# A nanobody against Peptidase M15 from Prevotella ruminicola

The nanobody covered a surface of Peptidase M15 where a helix lies beside several strands. The middle of this patch is largely nonpolar, and charged side chains line its edges. All structures and changes in binding described here came from computation, with no measurement.

Target sequence: MWLEVLRKRYNERYGHAEPVVINSGYRSPQLNRKVGGEPTSNHLTGCAADIRVYGKEQLLRYATILLDYADETHQDFDELLMEKNRHNKPWLHFAVRPQGNRRKTDFMVV

Starting nanobody: QVQLVESGGGLVQAGGSLRLSCAASGSVNPIFVEGWYRQAPGKQRELVAAIFKDLRTEYADSVKGRFTLSRDNAKNTVYLQMNSLKPEDTAVYYCNVLGSRTYWGQGTQVTVSS

The two are predicted to dock like this:
Amino acid sequence: MWLEVLRKRYNERYGHAEPVVINSGYRSPQLNRKVGGEPTSNHLTGCAADIRVYGKEQLLRYATILLDYADETHQDFDELLMEKNRHNKPWLHFAVRPQGNRRKTDFMVV
Amino acid sequence: QVQLVESGGGLVQAGGSLRLSCAASGSVNPIFVEGWYRQAPGKQRELVAAIFKDLRTEYADSVKGRFTLSRDNAKNTVYLQMNSLKPEDTAVYYCNVLGSRTYWGQGTQVTVSS
């Protein structure tokens, strides 16, 4: 639901016909440890997606769409994290749980 | 809660300049991104310029070299200096703060006549 809204609104607003590309979704406990993920990661339960972005401009466009949708619909997400690696390559981590959503946001190096 | 107040909009001739201000007030929360969006009649709201927590800036291609984003930390105010304005810059300009929530100003009208 949320990712379909993201895809549709991004393409309408910015004149694209592109998919939203997920670089990482569910992670097994073994894979999660291998990539340095938290023991309580939303990836372990399939509640998270690491969404590919081309640069910080697309990162902001995606984040804004998801935040506006949450506010418009009075819904909570669990995590919306603007993440980057040491080489300044960004992605958007977005997570929604069945219950206990925190609306946690941050901008961080992972 | 953060409240955002925009000012500085108006009517200007093509080639002219305006400076938009966005004063933020309210509780101090982590702020990750501050910036400006604009919405022309019949169009979607689009990113104009933003500054991230790491102080890096991003500009829409259509405004690069003409618009400059700056911040006055003492006044908790973000400025958008708009030079070499074109009629296609005509829009309502909204200040935006992204933190634990998204905060928007009420908007300020910029009209560029030919």
């Amino acid at each position: 639901m949320w990712l379909e809204v993201l895809r549709k609104r991004y393409n309408e607003r910015y004149g694209h016909a592109e998919p939203v590309v997920i670089n990482s979704g569910y992670r097994s406990p073994q894979l999660n440890r291998k990539v340095g993920g938290e023991p309580t990661s939303n990836h372990l339960t399939g509640c998270a997606a690491d969404i590919r972005v081309y640069g910080k401009e697309q990162l902001l466009r995606y984040a804004t769409i998801l935040l506006d949708y949450a506010d418009e619909t009075h819904q909570d997400f669990d995590e919306l994290l603007m993440e980057k690696n040491r080489h300044n390559k960004p992605w958007l981590h977005f997570a929604v749980r069945p219950q206990g959503n925190r609306r946690k946001t941050d901008f961080m190096v992972v | 809660q953060v409240q955002l107040v925009e000012s500085g909009g108006g009517l200007v001739q093509a080639g002219g300049s305006l400076r938009l201000s966005c004063a933020a007030s309210g509780s101090v929360n982590p702020i990750f991104v501050e910036g400006w969006y604009r919405q022309a009649p019949g169009k979607q709201r689009e990113l104009v310029a933003a500054i991230f927590k790491d102080l890096r800036t991003e500009y829409a291609d259509s405004v690069k070299g003409r618009f400059t984003l700056s911040r006055d930390n003492a006044k908790n105010t973000v400025y958008l200096q708009m030079n070499s304005l074109k009629p296609e810059d005509t829009a309502v300009y909204y200040c935006n703060v992204l933190g634990s929530r998204t905060y928007w100003g009420q908007g300020t009208q910029v009209t560029v006549s030919s």

Numbering runs sequentially along each chain rather than by an antibody scheme. The starting nanobody was the first working design, and each round was compared with the working design of that moment.

## Round 1: A50L, S100K

The binder's Ala50, in CDR2, grazed target Leu60, while the backbone of Ser100, in CDR3, hydrogen-bonded to target Thr105. With both substituted, predicted binding was weaker. No reliable pose emerged, so neither larger side chain could be singled out as the cause.

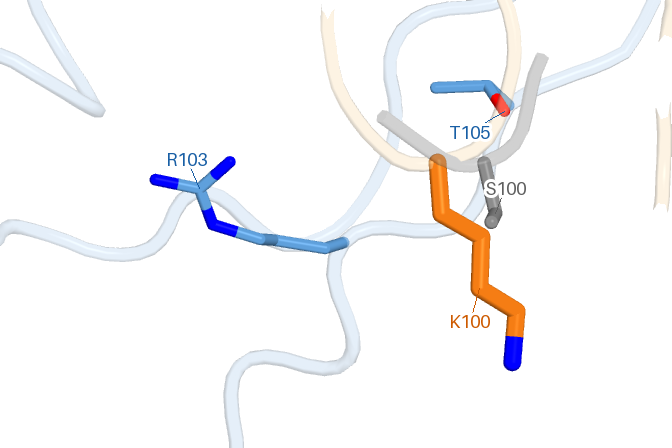
S100K near target Arg103 and Thr105, with the old side chain gray, the new one orange and target residues blue. Dashes in these pictures mark polar contacts in a single prediction; the text goes by what most predictions agree on, which may be fewer bonds.

## Round 2: D54S, L98Q

In CDR2, Asp54 formed salt bridges with target Lys56 and Lys84 and rested on Phe107. In CDR3, Leu98 lay against target Leu67 and Met82. The variant had lower predicted affinity, and its placement was uncertain. Removing a complementary charge or putting a polar amide on a nonpolar patch could each have been responsible.

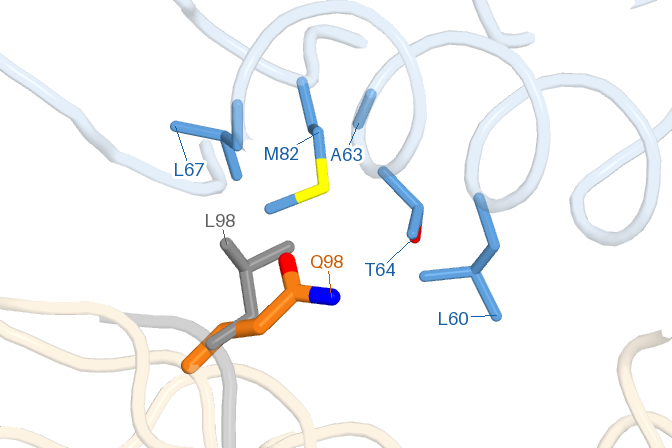
L98Q, overlaid on the earlier pose, with target Leu60, Ala63, Thr64, Leu67 and Met82.

## Round 3: K53E, E58R, S100W

The binder's Lys53 paired with target Asp106 and contacted Phe107, including its backbone. Binder Glu58 touched target Lys56, and Ser100 bonded to target Thr105. Predicted binding weakened, with no dependable model of the complex. Both charge reversals would have brought like charges together, although the bulky tryptophan may also have interfered.

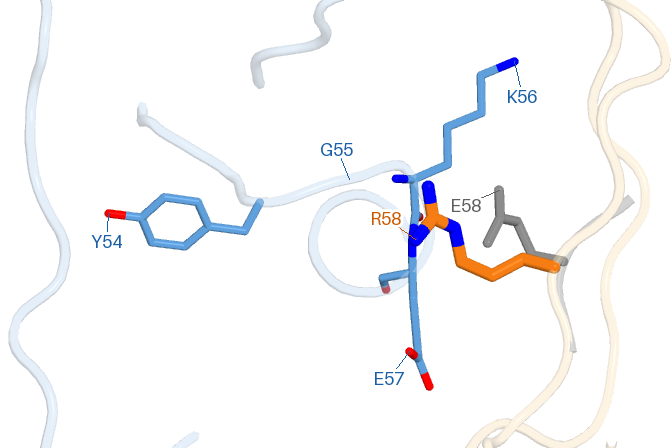
E58R, overlaid on the earlier pose, beside target residues Tyr54 through Glu57.

## Round 4: F32Y, S100Q, T102M

Phe32, in CDR1, covered target Thr105, Asp106 and Phe107. In CDR3, Ser100 bonded to target Thr105, and Thr102 skimmed target Leu67 and Asp68. Predicted affinity was essentially unchanged, and the working design stayed.

Tyr32 added a hydrogen bond to the backbone of target Thr105, and Met102 settled on target Thr64 and Leu67, but Gln100 made only glancing contact. Gains and losses may have cancelled.

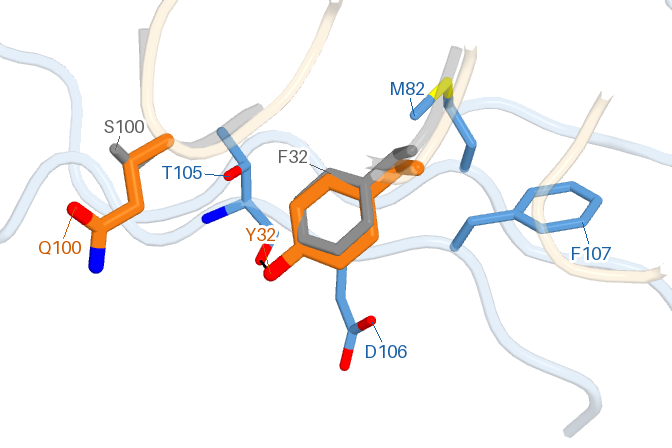
F32Y and S100Q with target Met82, Thr105, Asp106 and Phe107.

## Round 5: D54N, L98F, G99V

Binder Asp54 bridged target Lys56 and Lys84, Leu98 contacted target Leu67 and Met82, and the Gly99 backbone bonded to target Thr105. Together the substitutions gave weaker predicted binding. The pose was too uncertain to interpret, though the lost charge at 54 or crowding by a branched valine at 99 were possible causes.

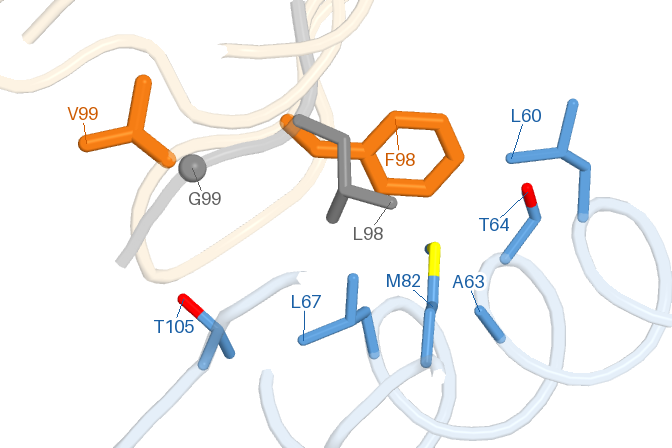
L98F and G99V among target Leu60, Ala63, Thr64, Leu67, Met82 and Thr105.

## Round 6: G99A, T102L

In CDR3, Gly99 made its backbone bond to target Thr105, and Thr102 scarcely reached target Leu67 and Asp68. Predicted affinity was higher, and both substitutions entered the working design.

Leu102 lay on target Thr64 and Leu67, while Ala99 only brushed Thr105. Binder Arg101 gained a salt bridge to target Asp71 and binder Arg56 reached target Asn88, but framework Tyr37 lost its hydrogen bond to target Thr64. Better nonpolar coverage of the helix plausibly helped, although methionine had made similar contacts in round 4 without a net gain.

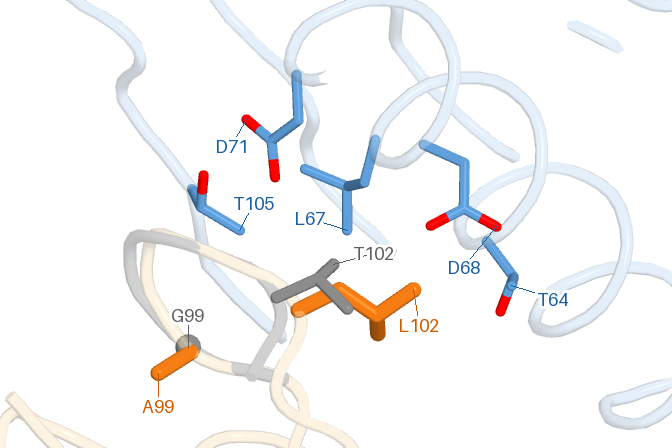
T102L and G99A with target Thr64, Leu67, Asp68, Asp71 and Thr105.

## Round 7: L98F

The binder's Leu98 sat against target Leu67 and Met82, in the middle of the patch. Phenylalanine made predicted binding much stronger and was carried forward.

The ring kept both contacts and extended to target Leu60 and Ala63, probably filling nonpolar space that leucine had left open. Binder Phe52 now touched target Met82, and Ala99 bonded to target Thr105, although Asp54 lost its bridge to target Lys56. The same substitution had appeared in round 5, where its companions or the different CDR3 background presumably masked the benefit.

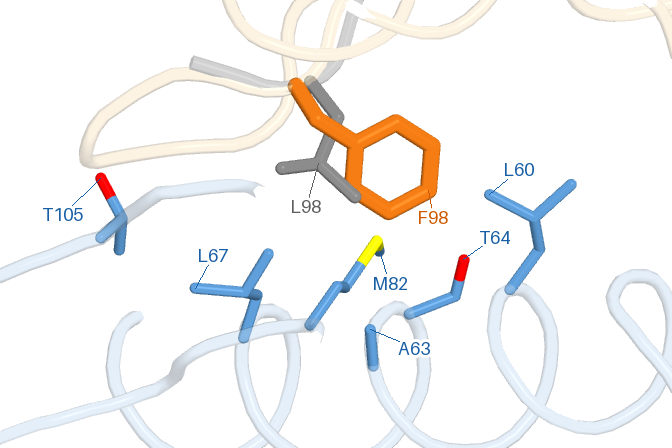
L98F with target Leu60, Ala63, Thr64, Leu67, Met82 and Thr105.

## Round 8: F52Y

Phe52, in CDR2, nestled among target Lys56, Leu60, Met82 and Phe107. Adding a hydroxyl lowered predicted affinity sharply and left no trustworthy pose. With these neighbors in the binder, the hydroxyl may have lacked room or a polar partner, but there were no contacts to confirm this.

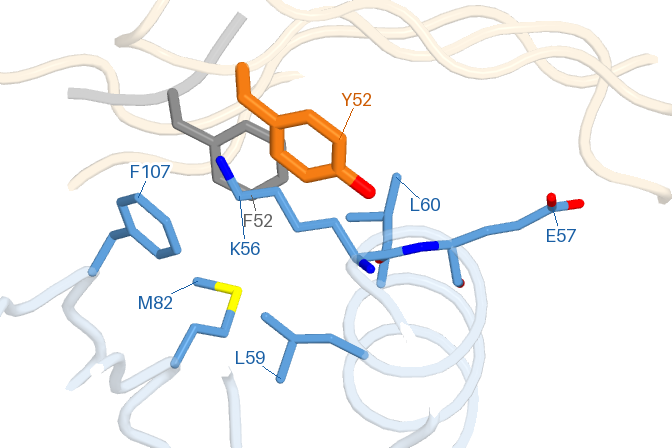
F52Y with target Lys56, Glu57, Leu59, Leu60, Met82 and Phe107.

## Round 9: R101P

Arg101, in CDR3, formed a salt bridge with target Asp71 while lying close to the similarly charged target Arg103. Predicted binding was weaker with proline.

Pro101 hardly reached Asp71, and the backbone bonds from Ala99 and Ser100 to target Thr105 and Arg103 disappeared. Proline likely both removed a useful charge and disturbed the loop.

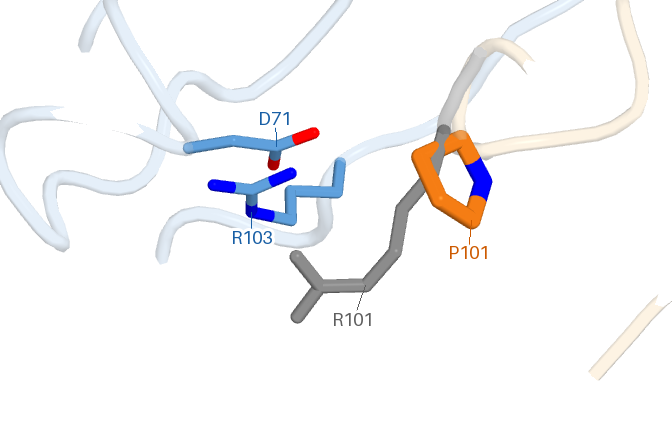
R101P beside target Asp71 and Arg103.

## Round 10: K53V, R56N

Binder Lys53 paired with target Asp106 and leaned on Phe107. Binder Arg56 touched target Asn88, near the positive Lys84. Predicted affinity fell steeply.

Val53 kept the Phe107 contact without the salt bridge, and Asn56 barely met the target. Losing the pairing with Asp106 was a likely cost, though the two substitutions were not separated.

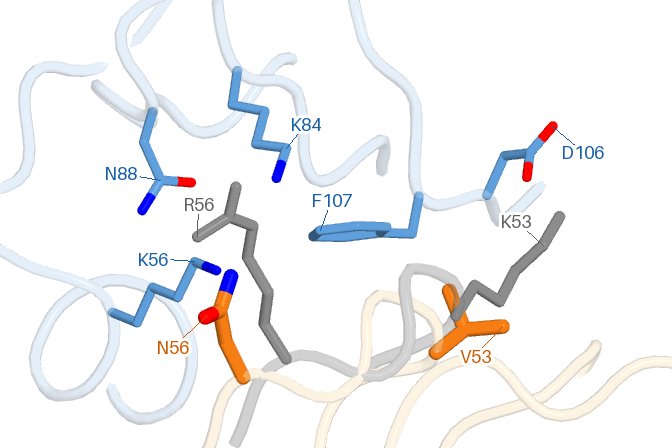
R56N and K53V with target Lys56, Lys84, Asn88, Asp106 and Phe107.

## Round 11: F98W, A99V, L102G

In CDR3, Phe98 filled the central patch, Ala99 bonded to target Thr105, and Leu102 covered target Thr64 and Leu67. The variant's predicted binding was far weaker, and it could not be placed reliably. Tryptophan and valine may have crowded the site, while glycine removed a side chain that had covered the helix.

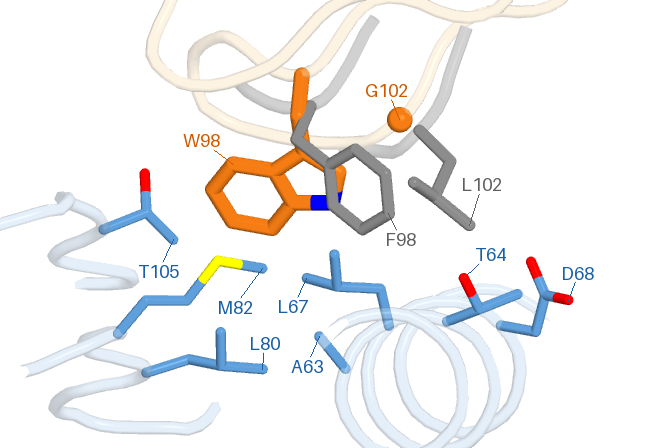
F98W and L102G, overlaid on the earlier pose, with target Ala63, Thr64, Leu67, Asp68, Leu80, Met82 and Thr105.

## Round 12: E58I, R101S

Binder Glu58 rested against target Lys56, and Arg101 paired with target Asp71. Predicted affinity dropped.

Ile58 touched target Lys56 and Glu57, but Ser101 only grazed target Leu67 and Asp71. Binder Phe32 and Phe52 also lost contact with target Met82, although Asp54 regained its bridge to target Lys56. As in round 9, the missing salt bridge at 101 probably contributed.

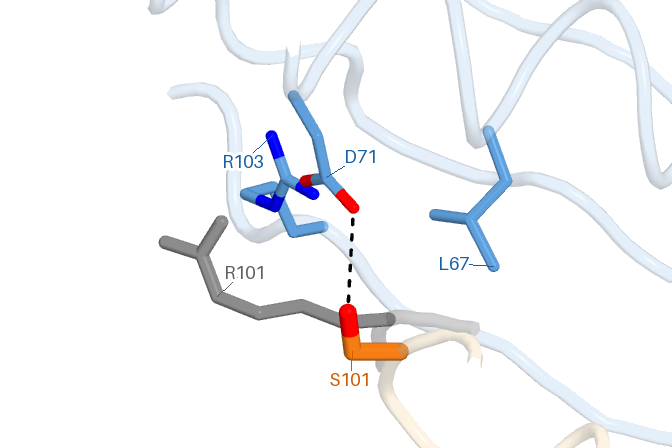
R101S near target Leu67, Asp71 and Arg103.

## Round 13: V33L

Val33, in CDR1, fitted against target Leu60 and Met82. One extra carbon made predicted binding much weaker, with no credible pose. Because both side chains are nonpolar, the likely problem was size or shape in a tight space.

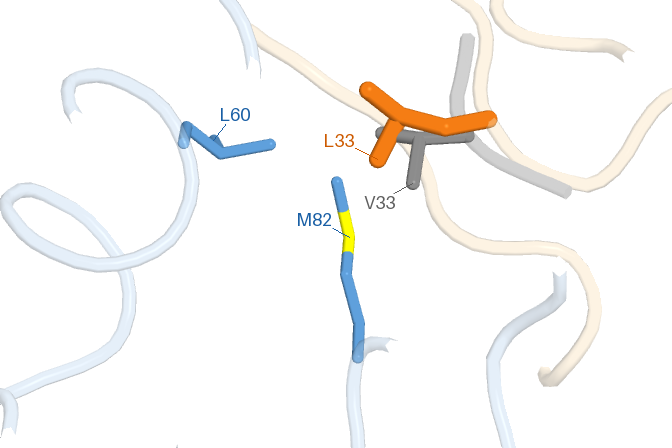
V33L against target Leu60 and Met82.

## Round 14: R101E

The binder's Arg101 lay between target Asp71 and Arg103. Reversing its charge gave far lower predicted affinity and an unresolved pose. Glutamate could in principle have paired with Arg103, but the three substitutions tried here together suggested that complementing Asp71 mattered more.

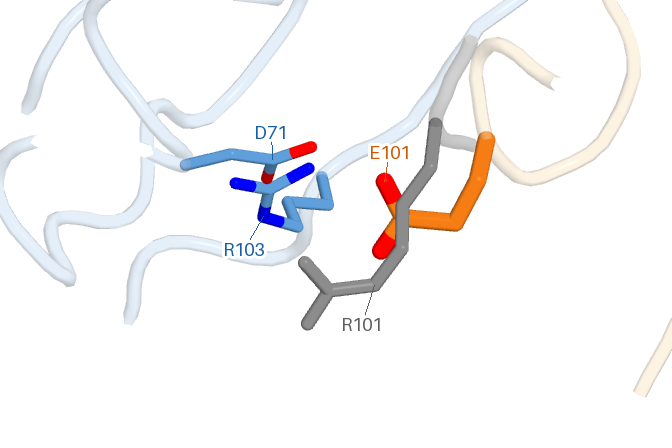
R101E, overlaid on the earlier pose, with target Asp71 and Arg103.

## Round 15: F52R

Binder Phe52 contacted target Lys56, Leu60, Met82 and Phe107. With arginine, predicted binding weakened greatly, and no convincing complex was obtained. A positive charge probably suited neither the nonpolar surface nor the adjacent lysine.

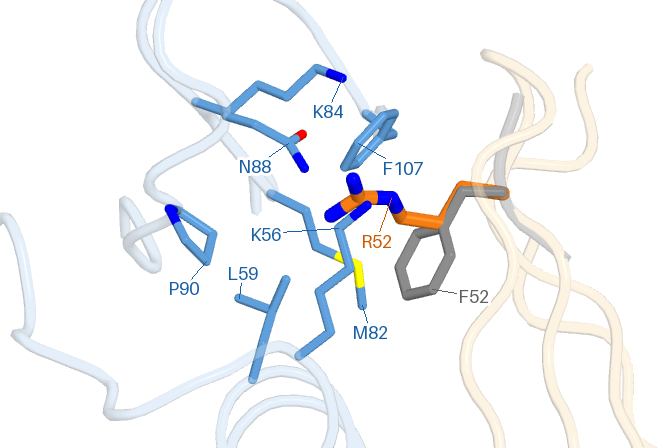
F52R, overlaid on the earlier pose, with target Lys56, Leu59, Met82, Lys84, Asn88, Pro90 and Phe107.

## Round 16: F32M, D54P

Binder Phe32 spanned target Met82 and Thr105 through Phe107, while Asp54 paired with target Lys84 and touched Phe107. Predicted affinity was much lower.

Met32 reached target Leu80 but left Phe107, Pro54 made no lasting contact, and binder Lys53 also came away from Phe107. A new salt bridge from binder Glu58 to target Lys56 apparently could not offset these losses.

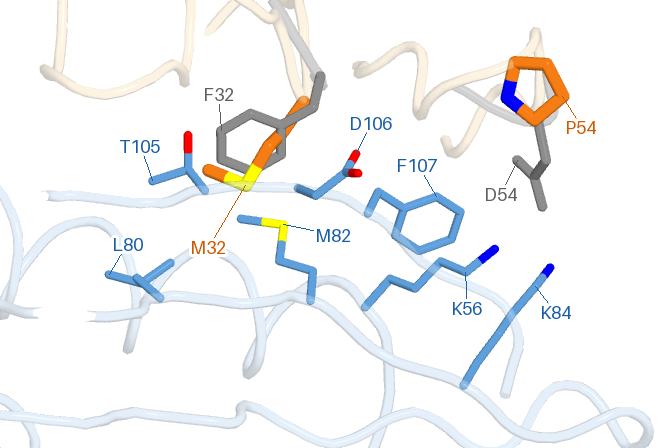
F32M and D54P with target Lys56, Leu80, Met82, Lys84, Thr105, Asp106 and Phe107.

## Round 17: F32Y, F98L, L102Y

Binder Phe32 lay on the target's strands, Phe98 on the central patch, and Leu102 on target Thr64 and Leu67. The combination had far weaker predicted binding.

Tyr32 again bonded to the backbone of target Thr105, and Tyr102 kept the helix contacts, but Leu98 no longer reached target Leu60 or Ala63. Given round 7, giving up the ring at 98 probably explained much of the decline.

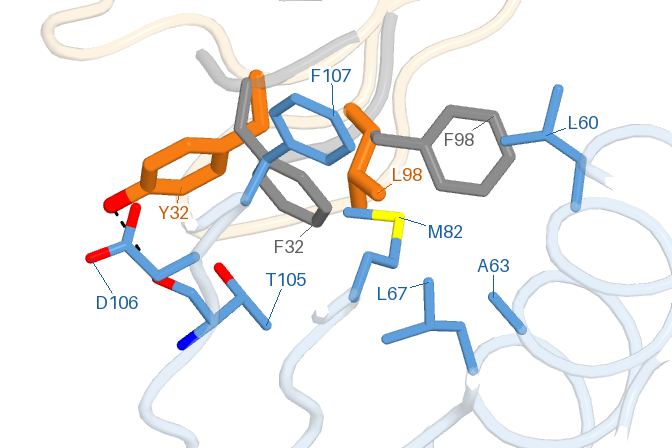
F32Y and F98L with target Leu60, Ala63, Leu67, Met82, Thr105, Asp106 and Phe107.

## Round 18: F32V, F52Y, R56E

Binder Phe32 covered target Met82 and Thr105 through Phe107, and Phe52 touched target Lys56, Leu60, Met82 and Phe107. Binder Arg56 sat by target Asn88 and Lys84. Predicted affinity rose, and all three substitutions were kept.

Glu56 formed salt bridges with target Lys56 and Lys84, replacing repulsion with attraction. Val32 retained its predecessor's partners, while Tyr52 kept only target Lys56 and Phe107. Binder Phe98 traded target Leu60 for Leu80 and Thr105. Since F52Y alone had been costly, the smaller residue at 32 or the new charge pairing may have accommodated or outweighed it.

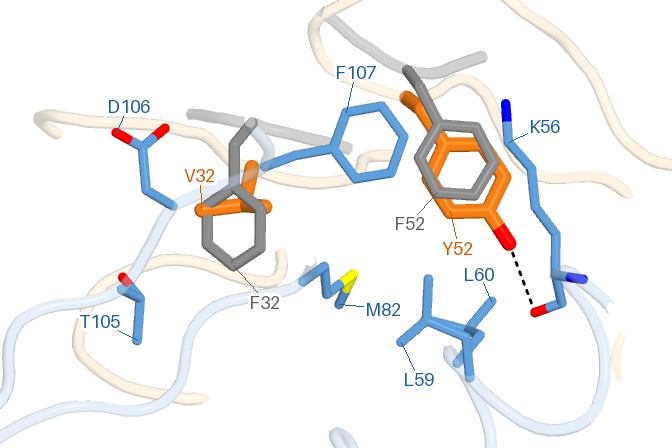
F52Y and F32V with target Lys56, Leu59, Leu60, Met82, Thr105, Asp106 and Phe107.

## The final design

The best design overall carried F32V, F52Y, R56E, L98F, G99A and T102L. Its interface was modelled with confidence, and its predicted binding was far stronger than that of the starting nanobody.

Final sequence: QVQLVESGGGLVQAGGSLRLSCAASGSVNPIVVEGWYRQAPGKQRELVAAIYKDLETEYADSVKGRFTLSRDNAKNTVYLQMNSLKPEDTAVYYCNVFASRLYWGQGTQVTVSS

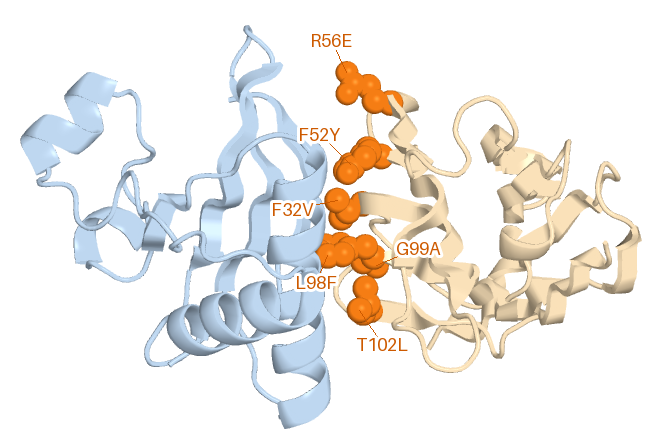
The final complex, with the target pale blue, the binder pale orange and side chains that differ from the start as orange spheres.

## What this target wants from a binder

The predictions favored a closely fitted nonpolar center. The clearest gain came from phenylalanine at binder position 98, against target Ala63, Leu67 and Met82. Around it, they favored compact Val33 on target Leu60 and Met82, Leu102 on the helix, and a small residue at 99 with its backbone bonded to target Thr105. Position 52 suited an aromatic ring, with tyrosine favored only alongside Val32 and Glu56.

At the edges, the predictions favored complementary charges: binder Lys53 for target Asp106, Arg101 for target Asp71, and Asp54 and Glu56 for target Lys84 and Lys56. The evidence was firmest at 101, since the others changed only in combinations.

They disfavored leucine at 33, arginine at 52 and loss of the arginine at 101. Variants with valine at 99 or without aspartate at 54 also fared poorly, though always with other substitutions present.